# Antibody Fv design against a sulfurtransferase TusA family protein

Target, a sulfurtransferase TusA family protein: MATPEELSQLTPEKKVDARGTPCPGPLLEVKRAITSLSIGGVMELLSADESTNKDVPRWAKKMGHEYLGVVEEAGYWRIFVKRGK

Starting Fv, with the heavy chain (HC) and light chain (LC) each numbered sequentially: VH: EVQLVQSGAEVKKPGSSVKVSCKASGGTFSDYLYSWVRQAPGQGLEWMGVIILFFDRTDYAQKFQGRVTITADESTSTAYMELSSLRSEDTAVYYCARDGDSGSGMALAYWGQGTLVTVSS VL: NFMLTQPHSVSESPGKTVTISCTRSSGNIGASFVQWYQQRPGSAPTTVIYRNNERPSGVPDRFSGSIDSSSNSASLTISGLKTEDEADYYCQSYDFSVRSEVFGGGTKLTVL

Predicted structure:
């Protein structure tokens, strides 16, 4: 897991804002966006639904991607995932 | 291109059940949300529930909890909605709808043609 | 549990501008994205606005959406009205507390 400071220094290939949608909306956005990244590329997901913090890591592991960590903001989270395959 | 093709109209008696099908084409079936929305004659749209296959999750509107069952068959790319204990007020056009691509905000971007279900004695 | 309230009907002349309101009864209109659907008689709905103010491909730019936190409402604005715009319009948003989509009651637009 990267620290919030390390995550904040990343330049994601793609940023997806899903704060207006509930679970499972944020996970659907990750699933659809991840295939547009280069392998090893990083994406950032914004979610206001707390369940996303458990859903994305579980899905990423299952699908062979890498959950890098999360930065908590006021009322939402910035979640970082690296494409594994 | 995305298409949602629903089963044909049905006439049902009160107390029975109906199962409406929605065959999807265009895209990978399990990548999307499939919602069911109904519309009684002259009335507005009413959301019934949703299925998300890759997440093994189904949510139902509280009004329909206990009477509606939403399922899917990945091998045929078909979603189903079954409504039991039918009453005359269940007479409506039943739509399936799929969300859009990434960034859609879970909008119901594609809709089936609708299936009229008439409940009469 | 919140409701979305729309006027039952609105009318306006061709070439003019109409605004259809969608007022959320509780909680914040900005908490969830608002979508707008157009439904012509005998047809399934189609999306004209998603994510509050974005247009799907093929929807003319005379359709626009907005939200207003002070009135707790969303608006669909159609400028340069055409007779083909005559339809029912529904707003829709998501209620986190009950994991449900919520539709407004619908607005019949008449172009006279």
């Amino acid at each position: 897991m990267a620290t919030p400071e390390e995550l904040s220094q990343l330049t994601p290939e793609k940023k997806v804002d899903a704060r207006g949608t509930p679970c499972p909306g944020p996970l659907l956005e990750v699933k659809r966006a991840i295939t547009s990244l280069s392998i090893g590329g990083v994406m950032e997901l914004l979610s206001a639904d707390e369940s996303t913090n458990k859903d994305v890591p579980r899905w990423a592991k299952k699908m062979g991607h890498e959950y890098l960590g999360v930065v908590e903001e006021a009322g939402y989270w910035r979640i970082f995932v690296k494409r594994g395959k | 291109e995305v298409q949602l093709v629903q089963s044909g109209a049905e006439v049902k008696k009160p107390g029975s059940s109906v199962k409406v099908s929605c065959k999807a084409s265009g895209g990978t079936f399990s990548d999307y949300l499939y919602s069911w929305v109904r519309q009684a004659p002259g009335q507005g749209l009413e959301w019934m529930g949703v299925i998300i296959l890759f997440f093994d999750r189904t949510d139902y509107a509280q009004k329909f909890q206990g009477r509606v069952t939403i399922t899917a068959d990945e091998s045929t790319s078909t979603a189903y909605m079954e409504l039991s204990s039918l009453r005359s007020e269940d007479t409506a056009v039943y739509y399936c709808a799929r969300d859009g691509d990434s960034g859609s905000g879970m909008a119901l971007a594609y809709w089936g043609q609708g299936t009229l279900v008439t409940v009469s004695s | 549990n919140f409701m979305l309230t729309q006027p039952h009907s609105v009318s306006e002349s061709p070439g003019k501008t109409v605004t259809i309101s969608c007022t959320r009864s509780s909680g914040n209109i900005g908490a969830s994205f608002v979508q707008w659907y157009q439904q012509r008689p005998g047809s399934a709905p189609t999306t004209v606005i998603y994510r509050n103010n974005e247009r799907p491909s093929g929807v003319p730019d005379r359709f626009s959406g907005s939200i207003d936190s002070s009135s707790n409402s969303a608006s669909l604005t159609i400028s340069g009205l055409k007779t083909e715009d005559e339809a029912d319009y529904y707003c829709q948003s998501y209620d986190f507390s009950v994991r449900s989509e919520v539709f407004g009651g619908g607005t019949k637009l008449t172009v006279l």

All structures and outcomes here came from computational predictions of the binding interface, not from measurements.

## 1. HC D99E and S102R

Predicted affinity with HC D99E and S102R was compromised. HC Asp99 had formed a salt bridge with target Arg32, and HC Ser102 a hydrogen bond with target Glu29. An arginine near Arg32 may have been repelled, but the mutant had no reliable pose to confirm this. The starting design remained the baseline.

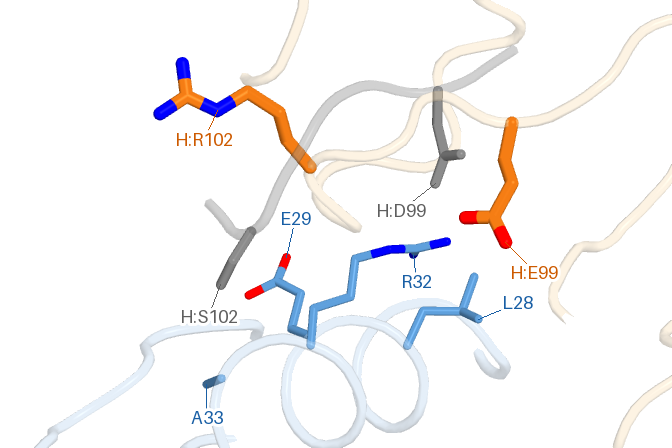
HC D99E and S102R near target Leu28, Glu29 and Arg32, with old side chains gray, new ones orange and target residues blue. In every panel, a dashed line is a polar contact in that particular model; the text counts only contacts that most of the models share.

## 2. HC I52L and D101E, LC S32L

HC I52L and D101E with LC S32L made the Fv a worse predicted binder. HC Ile52 had rested against target Pro24, while HC Asp101 and LC Ser32 only grazed target Arg32 and Gly20, respectively. The mutant could not be placed with confidence, leaving the cause unresolved, and was dropped.

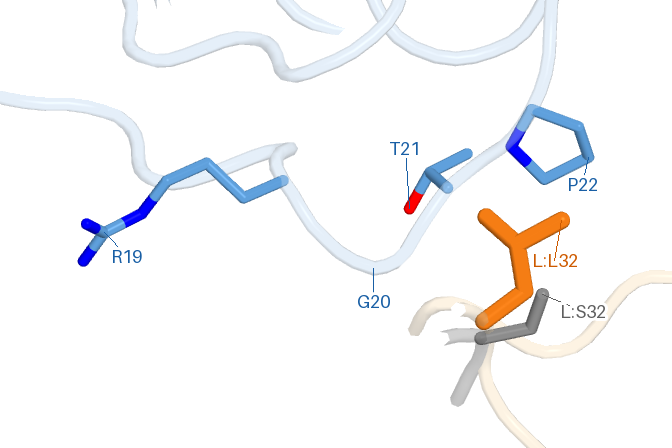
LC S32L beside target Arg19, Gly20, Thr21 and Pro22.

## 3. HC L33A, LC S32L and R99K

The mutant with HC L33A, LC S32L and LC R99K was expected to bind more tightly than the baseline. HC Ala33 met target Pro24, whereas the leucine had met Leu28. LC Leu32 reached target Pro22, a nonpolar pairing the serine had lacked. Neither residue at LC position 99 made lasting contact.

Elsewhere, HC Phe55 traded target Cys23 for Trp59, HC Asp56 paired with target Lys62, and HC Arg57 hydrogen-bonded to target Ser51, while HC Met106 left target Thr21 and Gly25. The smaller alanine may have let the interface settle differently, though no swap was isolated. All three entered the baseline.

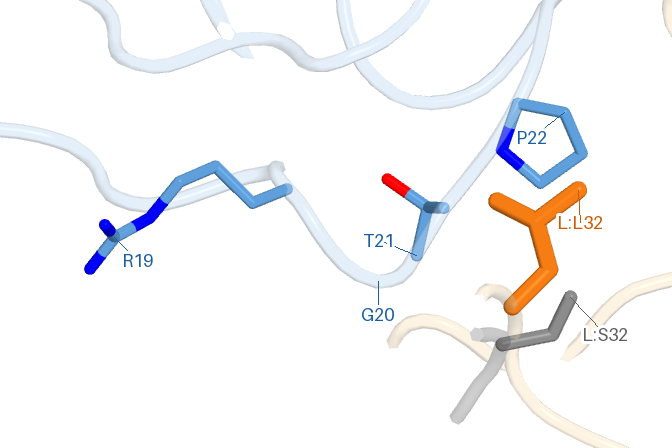
LC S32L with the target loop from Arg19 to Pro22.

## 4. HC F54K and F55Y

Carrying HC F54K and F55Y, the modelled complex appeared far less stable than the baseline. HC Phe54 had lain against target Lys31 and Trp59, and HC Phe55 against target Leu27, Asp55, Val56 and Trp59. No dependable pose emerged, but a charge and a hydroxyl plausibly suited this largely nonpolar patch poorly. Neither swap was kept.

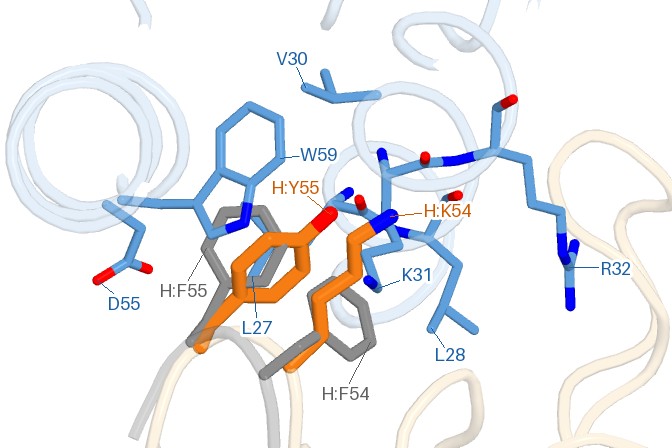
HC F54K and F55Y laid onto the baseline pose, near target Leu27, Lys31, Asp55 and Trp59.

## 5. HC R57S, LC F33P

Computed affinity with HC R57S and LC F33P was severely compromised. HC Arg57 had touched target Cys23, hydrogen-bonded to Ser51 and formed a salt bridge with Asp55. LC Phe33 had covered target Gly20 and Thr21, bonding backbone to backbone with Gly20. Serine lacks arginine's reach and charge, and proline has no backbone NH, so either could have hurt. The mutant's pose was uncertain, and the baseline stood.

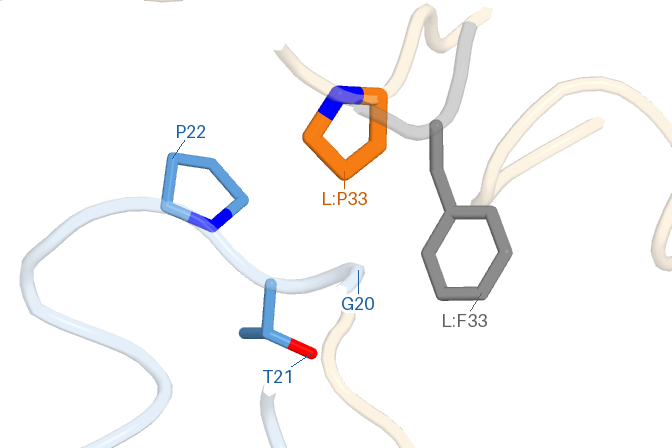
LC F33P beside target Gly20, Thr21 and Pro22.

## 6. HC D99E, D101E and S102R

HC D99E, D101E and S102R made the Fv bind worse in the prediction. HC Asp99 and Ser102 had leaned on target Leu28 and Arg32, respectively, but their replacements only brushed them, and HC Glu101 found no steady partner. HC Phe55 also lost target Trp59. As in mutant 1, repulsion between HC Arg102 and target Arg32 was a possible cause. The swaps were discarded.

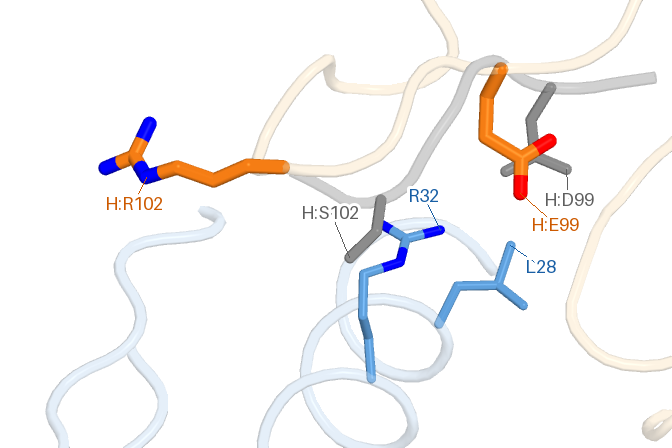
HC S102R and D99E near target Leu28 and Arg32.

## 7. HC I52P and G100D

The HC I52P and G100D mutant was predicted to bind more tightly than the baseline. HC Pro52 preserved the contact with target Pro24, and HC Asp100 made a backbone hydrogen bond to target Arg32 that the glycine had not. HC Phe55 gained target Arg58, and the HC Asp56 salt bridge moved there from target Lys62. Proline may have stiffened its loop, and an acid may have suited the surroundings of Arg32. Both swaps were carried forward.

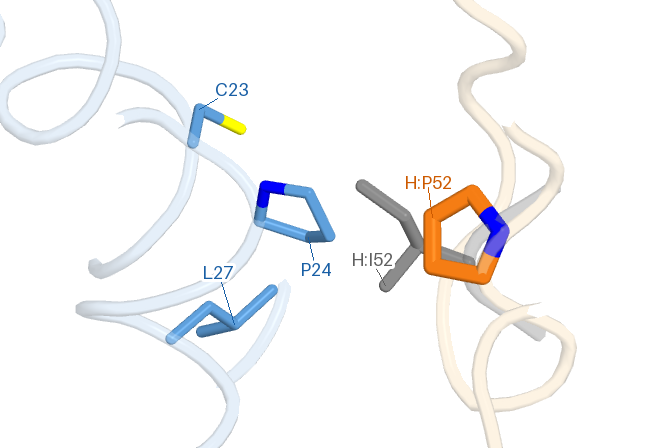
HC I52P beside target Cys23, Pro24 and Leu27.

## 8. HC F54K, LC F33Y and Y94W

With HC F54K plus LC F33Y and Y94W, the computed complex looked far less stable than the baseline. HC Phe54 had covered target Leu27, Leu28 and Lys31, while LC Phe33 and Tyr94 lined the target loop from Gly20 to Pro22. Replacing a ring with lysine beside target Lys31 was again suspect, but without a trustworthy pose, crowding by the larger LC aromatics was also possible. Nothing was retained.

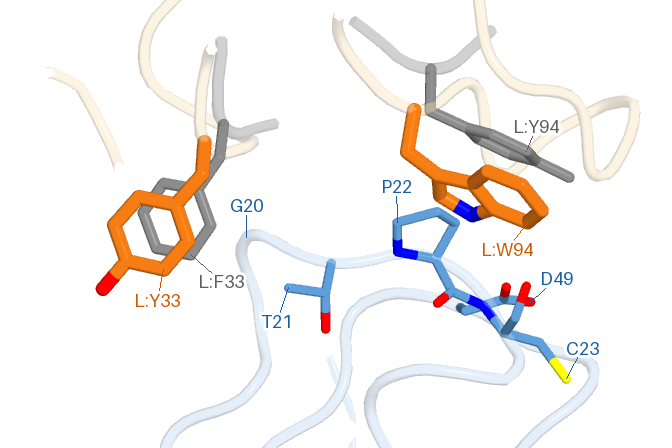
LC F33Y and Y94W laid onto the baseline pose, near target Gly20, Thr21 and Pro22.

## 9. HC D101T and G103Y, LC L32Y

Modelled affinity with HC D101T, HC G103Y and LC L32Y was compromised. HC Thr101 settled against target Arg32 and HC Tyr103 made a backbone hydrogen bond to it, where both predecessors had only skimmed it. LC Tyr32 kept the leucine's contacts with target Gly20 and Thr21 and added Pro22. These gains did not explain the result, and the baseline was unchanged.

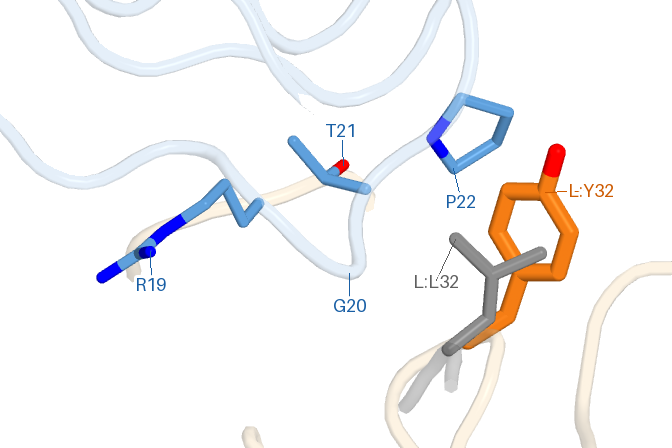
LC L32Y beside target Arg19, Gly20, Thr21 and Pro22.

## 10. HC D101E, LC A31D and F33I

HC D101E with LC A31D and F33I made the Fv a far worse predicted binder. HC Asp101 and LC Ala31 had been marginal contacts, whereas LC Phe33 had sat on target Gly20 and Thr21. Branched isoleucine may fit that stretch of backbone less well than a flat ring, although no reliable pose supported this inference. The mutant was set aside.

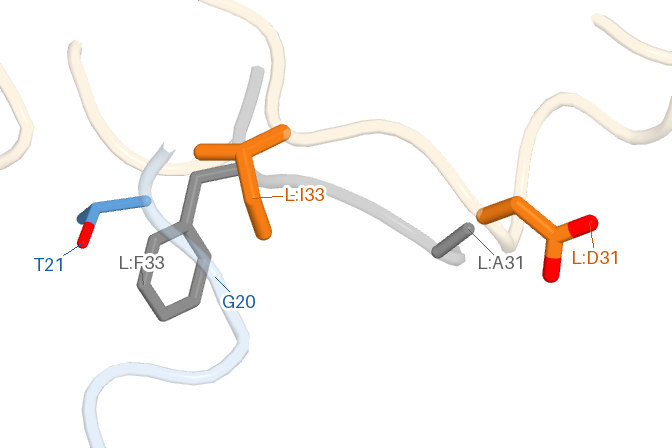
LC F33I and A31D near target Gly20 and Thr21.

## 11. HC A33L, F54T and A107G

The HC A33L, F54T and A107G mutant was expected to bind far less tightly than the baseline. The two alanines had made little or no target contact, while HC Phe54 had spanned target Leu27, Leu28 and Lys31. Threonine was probably too small and polar to substitute, though restoring HC Leu33 could also have mattered. The pose was unresolved, and the swaps were dropped.

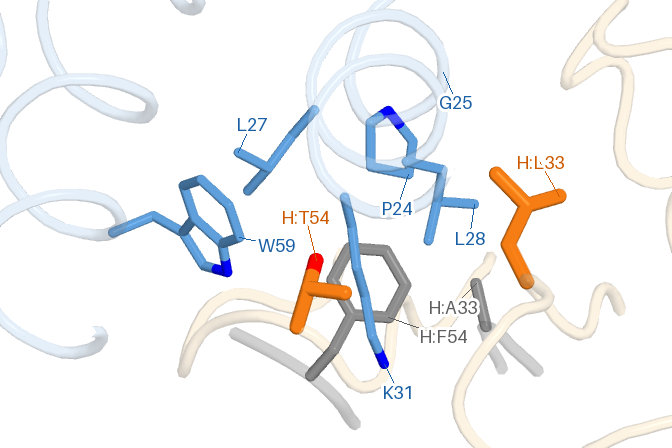
HC F54T and A33L near target Pro24, Leu27, Leu28 and Lys31.

## 12. HC D31K, F54K and F55Y

Carrying HC D31K, F54K and F55Y, the predicted complex appeared far less stable than the baseline. This repeated the swaps of mutant 4 and also removed the acid that paired HC Asp31 with target Lys31. The new lysines plausibly repelled Lys31 on top of the lost aromatic packing, but no convincing pose was found. The baseline stood.

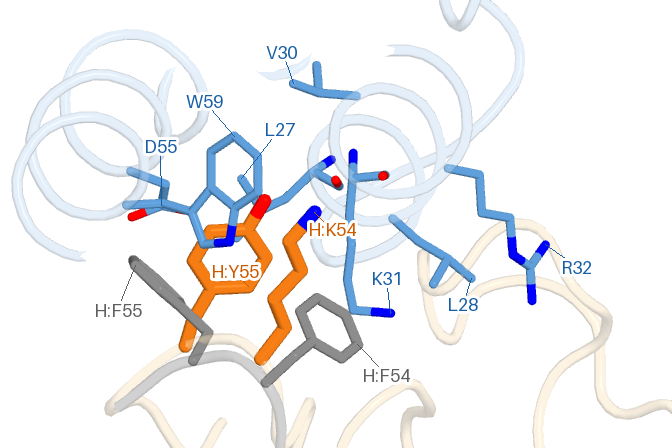
HC F54K and F55Y laid onto the baseline pose, near target Leu27, Leu28, Lys31 and Trp59.

## 13. HC D56E and R57S, LC F96Y

Predicted affinity with HC D56E, HC R57S and LC F96Y was reduced. HC Asp56 and Arg57 had formed salt bridges with target Arg58 and Asp55, respectively, and neither replacement held a contact. LC Tyr96 stayed against target Asp49, added a hydrogen bond to it and reached Pro22. The lost charge pairs apparently outweighed that gain, and no swap was kept.

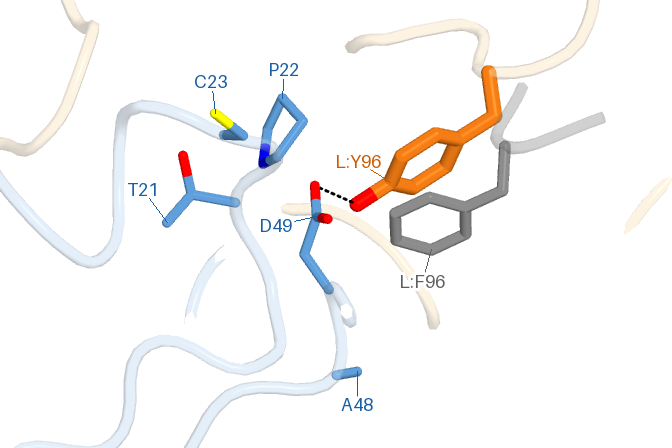
LC F96Y near target Pro22, Ala48 and Asp49.

## 14. HC D99E and D101E, LC E101W

HC D99E and D101E with LC E101W made the Fv a better predicted binder. HC Glu99 retained the aspartate's contact with target Leu28 and its salt bridge with Arg32, and HC Glu101 gained a backbone hydrogen bond to Arg32. LC Trp101 lay against target Pro22, which the glutamate had only grazed. HC Met106 also engaged target Thr21, Pro24 and Gly25.

Aromatic rings pack well on proline, so tryptophan was a plausible contributor, though it was not tested alone. Both HC swaps had also appeared in mutant 6, suggesting that their context mattered. All three joined the baseline.

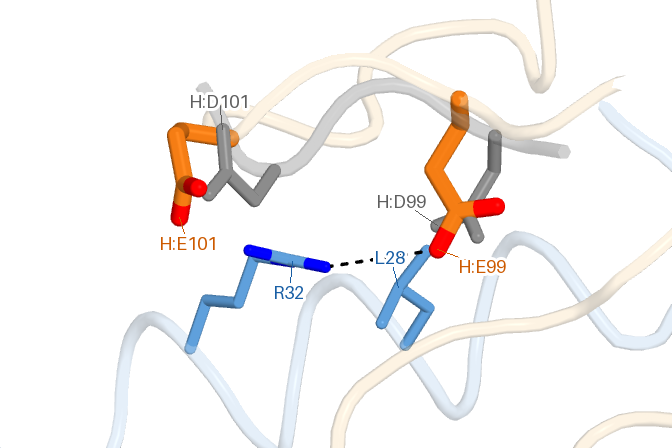
HC D99E and D101E near target Leu28 and Arg32.

## 15. HC E99L, LC L32N

The HC E99L and LC L32N mutant was predicted to bind less tightly than the baseline. HC Leu99 lost both the salt bridge with target Arg32 and the packing against Leu28. LC Asn32 only brushed target Gly20, where leucine had covered Gly20 and Thr21, and LC Trp101 left target Pro22. Either the missing charge or the reduced nonpolar contact could have been responsible. Both swaps were rejected.

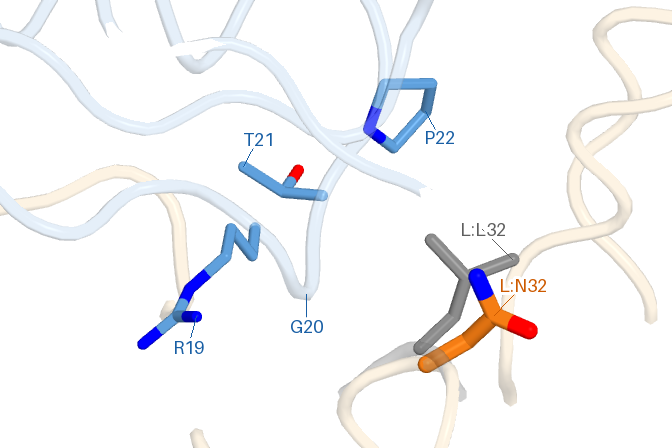
LC L32N beside target Arg19, Gly20, Thr21 and Pro22.

## 16. HC F54L and S102Y, LC A31S

With HC F54L, HC S102Y and LC A31S, the modelled complex looked far less stable than the baseline. HC Phe54 had pressed against target Pro24, Leu27, Leu28 and Lys31, but leucine scarcely reached the last two. HC Phe55 lost target Arg58 and Trp59, and HC Asp56 lost its salt bridge. The other swapped positions stayed peripheral, suggesting that hydrophobicity alone could not replace the ring. The baseline was retained.

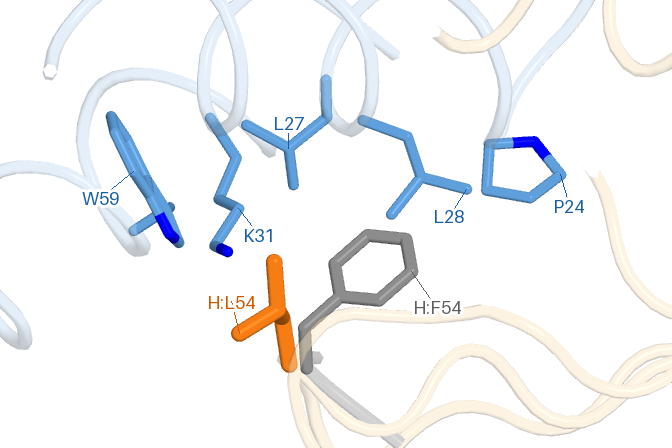
HC F54L near target Pro24, Leu27, Leu28 and Lys31.

## 17. HC F55H and R57K, LC L32Y

Computed affinity with HC F55H, HC R57K and LC L32Y was compromised. HC His55 kept target Leu27 and Asp55 but lost Arg58 and Trp59. Despite its charge, HC Lys57 held neither target Cys23 nor Asp55, hinting that arginine's length and shape mattered. LC Tyr32 only skimmed the loop that leucine had rested on. None was carried forward.

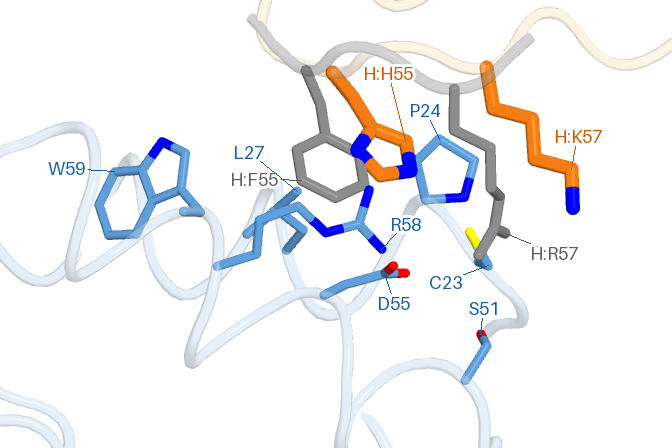
HC F55H and R57K near target Cys23, Leu27, Asp55, Arg58 and Trp59.

## 18. HC D31L and Y32T

HC D31L and Y32T made the Fv bind worse in the prediction. HC Leu31 still touched target Lys31 but could not form the aspartate's salt bridge, and HC Thr32 lost the tyrosine's contact with target Arg32. This basic stretch of helix seemed to prefer the acid and the ring, which stayed in the baseline.

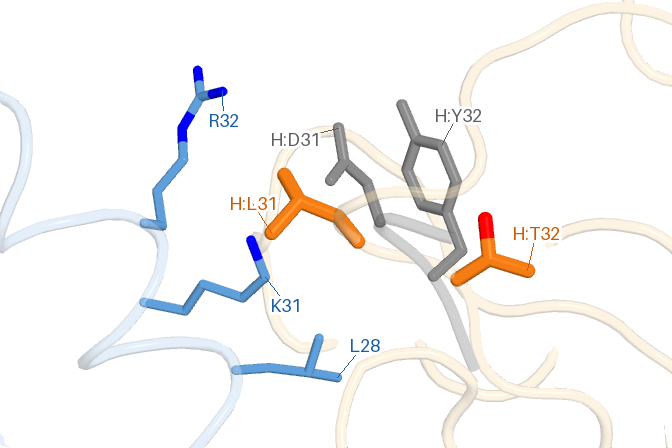
HC D31L and Y32T near target Leu28, Lys31 and Arg32.

## Final design and what the predictions favored

Mutant 14 was the best design, with far better predicted binding than the start. It carried HC L33A, I52P, D99E, G100D and D101E, with LC S32L, R99K and E101W.

Final Fv: VH: EVQLVQSGAEVKKPGSSVKVSCKASGGTFSDYAYSWVRQAPGQGLEWMGVIPLFFDRTDYAQKFQGRVTITADESTSTAYMELSSLRSEDTAVYYCAREDESGSGMALAYWGQGTLVTVSS VL: NFMLTQPHSVSESPGKTVTISCTRSSGNIGALFVQWYQQRPGSAPTTVIYRNNERPSGVPDRFSGSIDSSSNSASLTISGLKTEDEADYYCQSYDFSVKSWVFGGGTKLTVL

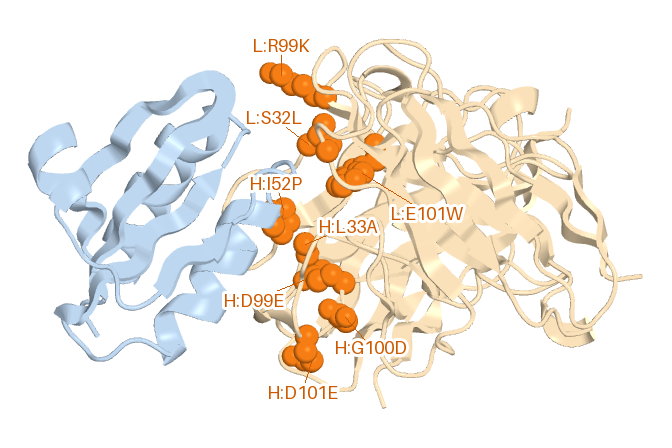
The whole final complex, with the target pale blue, the Fv pale orange and side chains that differ from the start as orange spheres.

The predictions favored phenylalanines at HC positions 54 and 55, against the target helices around Leu27, Leu28 and Trp59. Complementary charges surrounded them: HC Asp31 for target Lys31, HC Asp56 for target Arg58, HC Arg57 for target Asp55, and an acid at HC position 99 for target Arg32, which HC Tyr32 also contacted.

The target stretch from Gly20 to Gly25 was best matched by nonpolar and aromatic side chains. These were LC Leu32 and Phe33 at Gly20, LC Tyr94, Phe96 and Trp101 around Pro22, and HC Pro52 and Met106 at Pro24.

Because swaps always came in groups, preferences at single positions remained inferences. Every mutant that replaced HC Phe54 or LC Phe33 was predicted to bind far worse, even with a similar residue. The predictions also argued against more polar rings at HC position 55, replacing HC Arg57, removing the salt-bridging acids, and placing positive charge near target Lys31 or Arg32.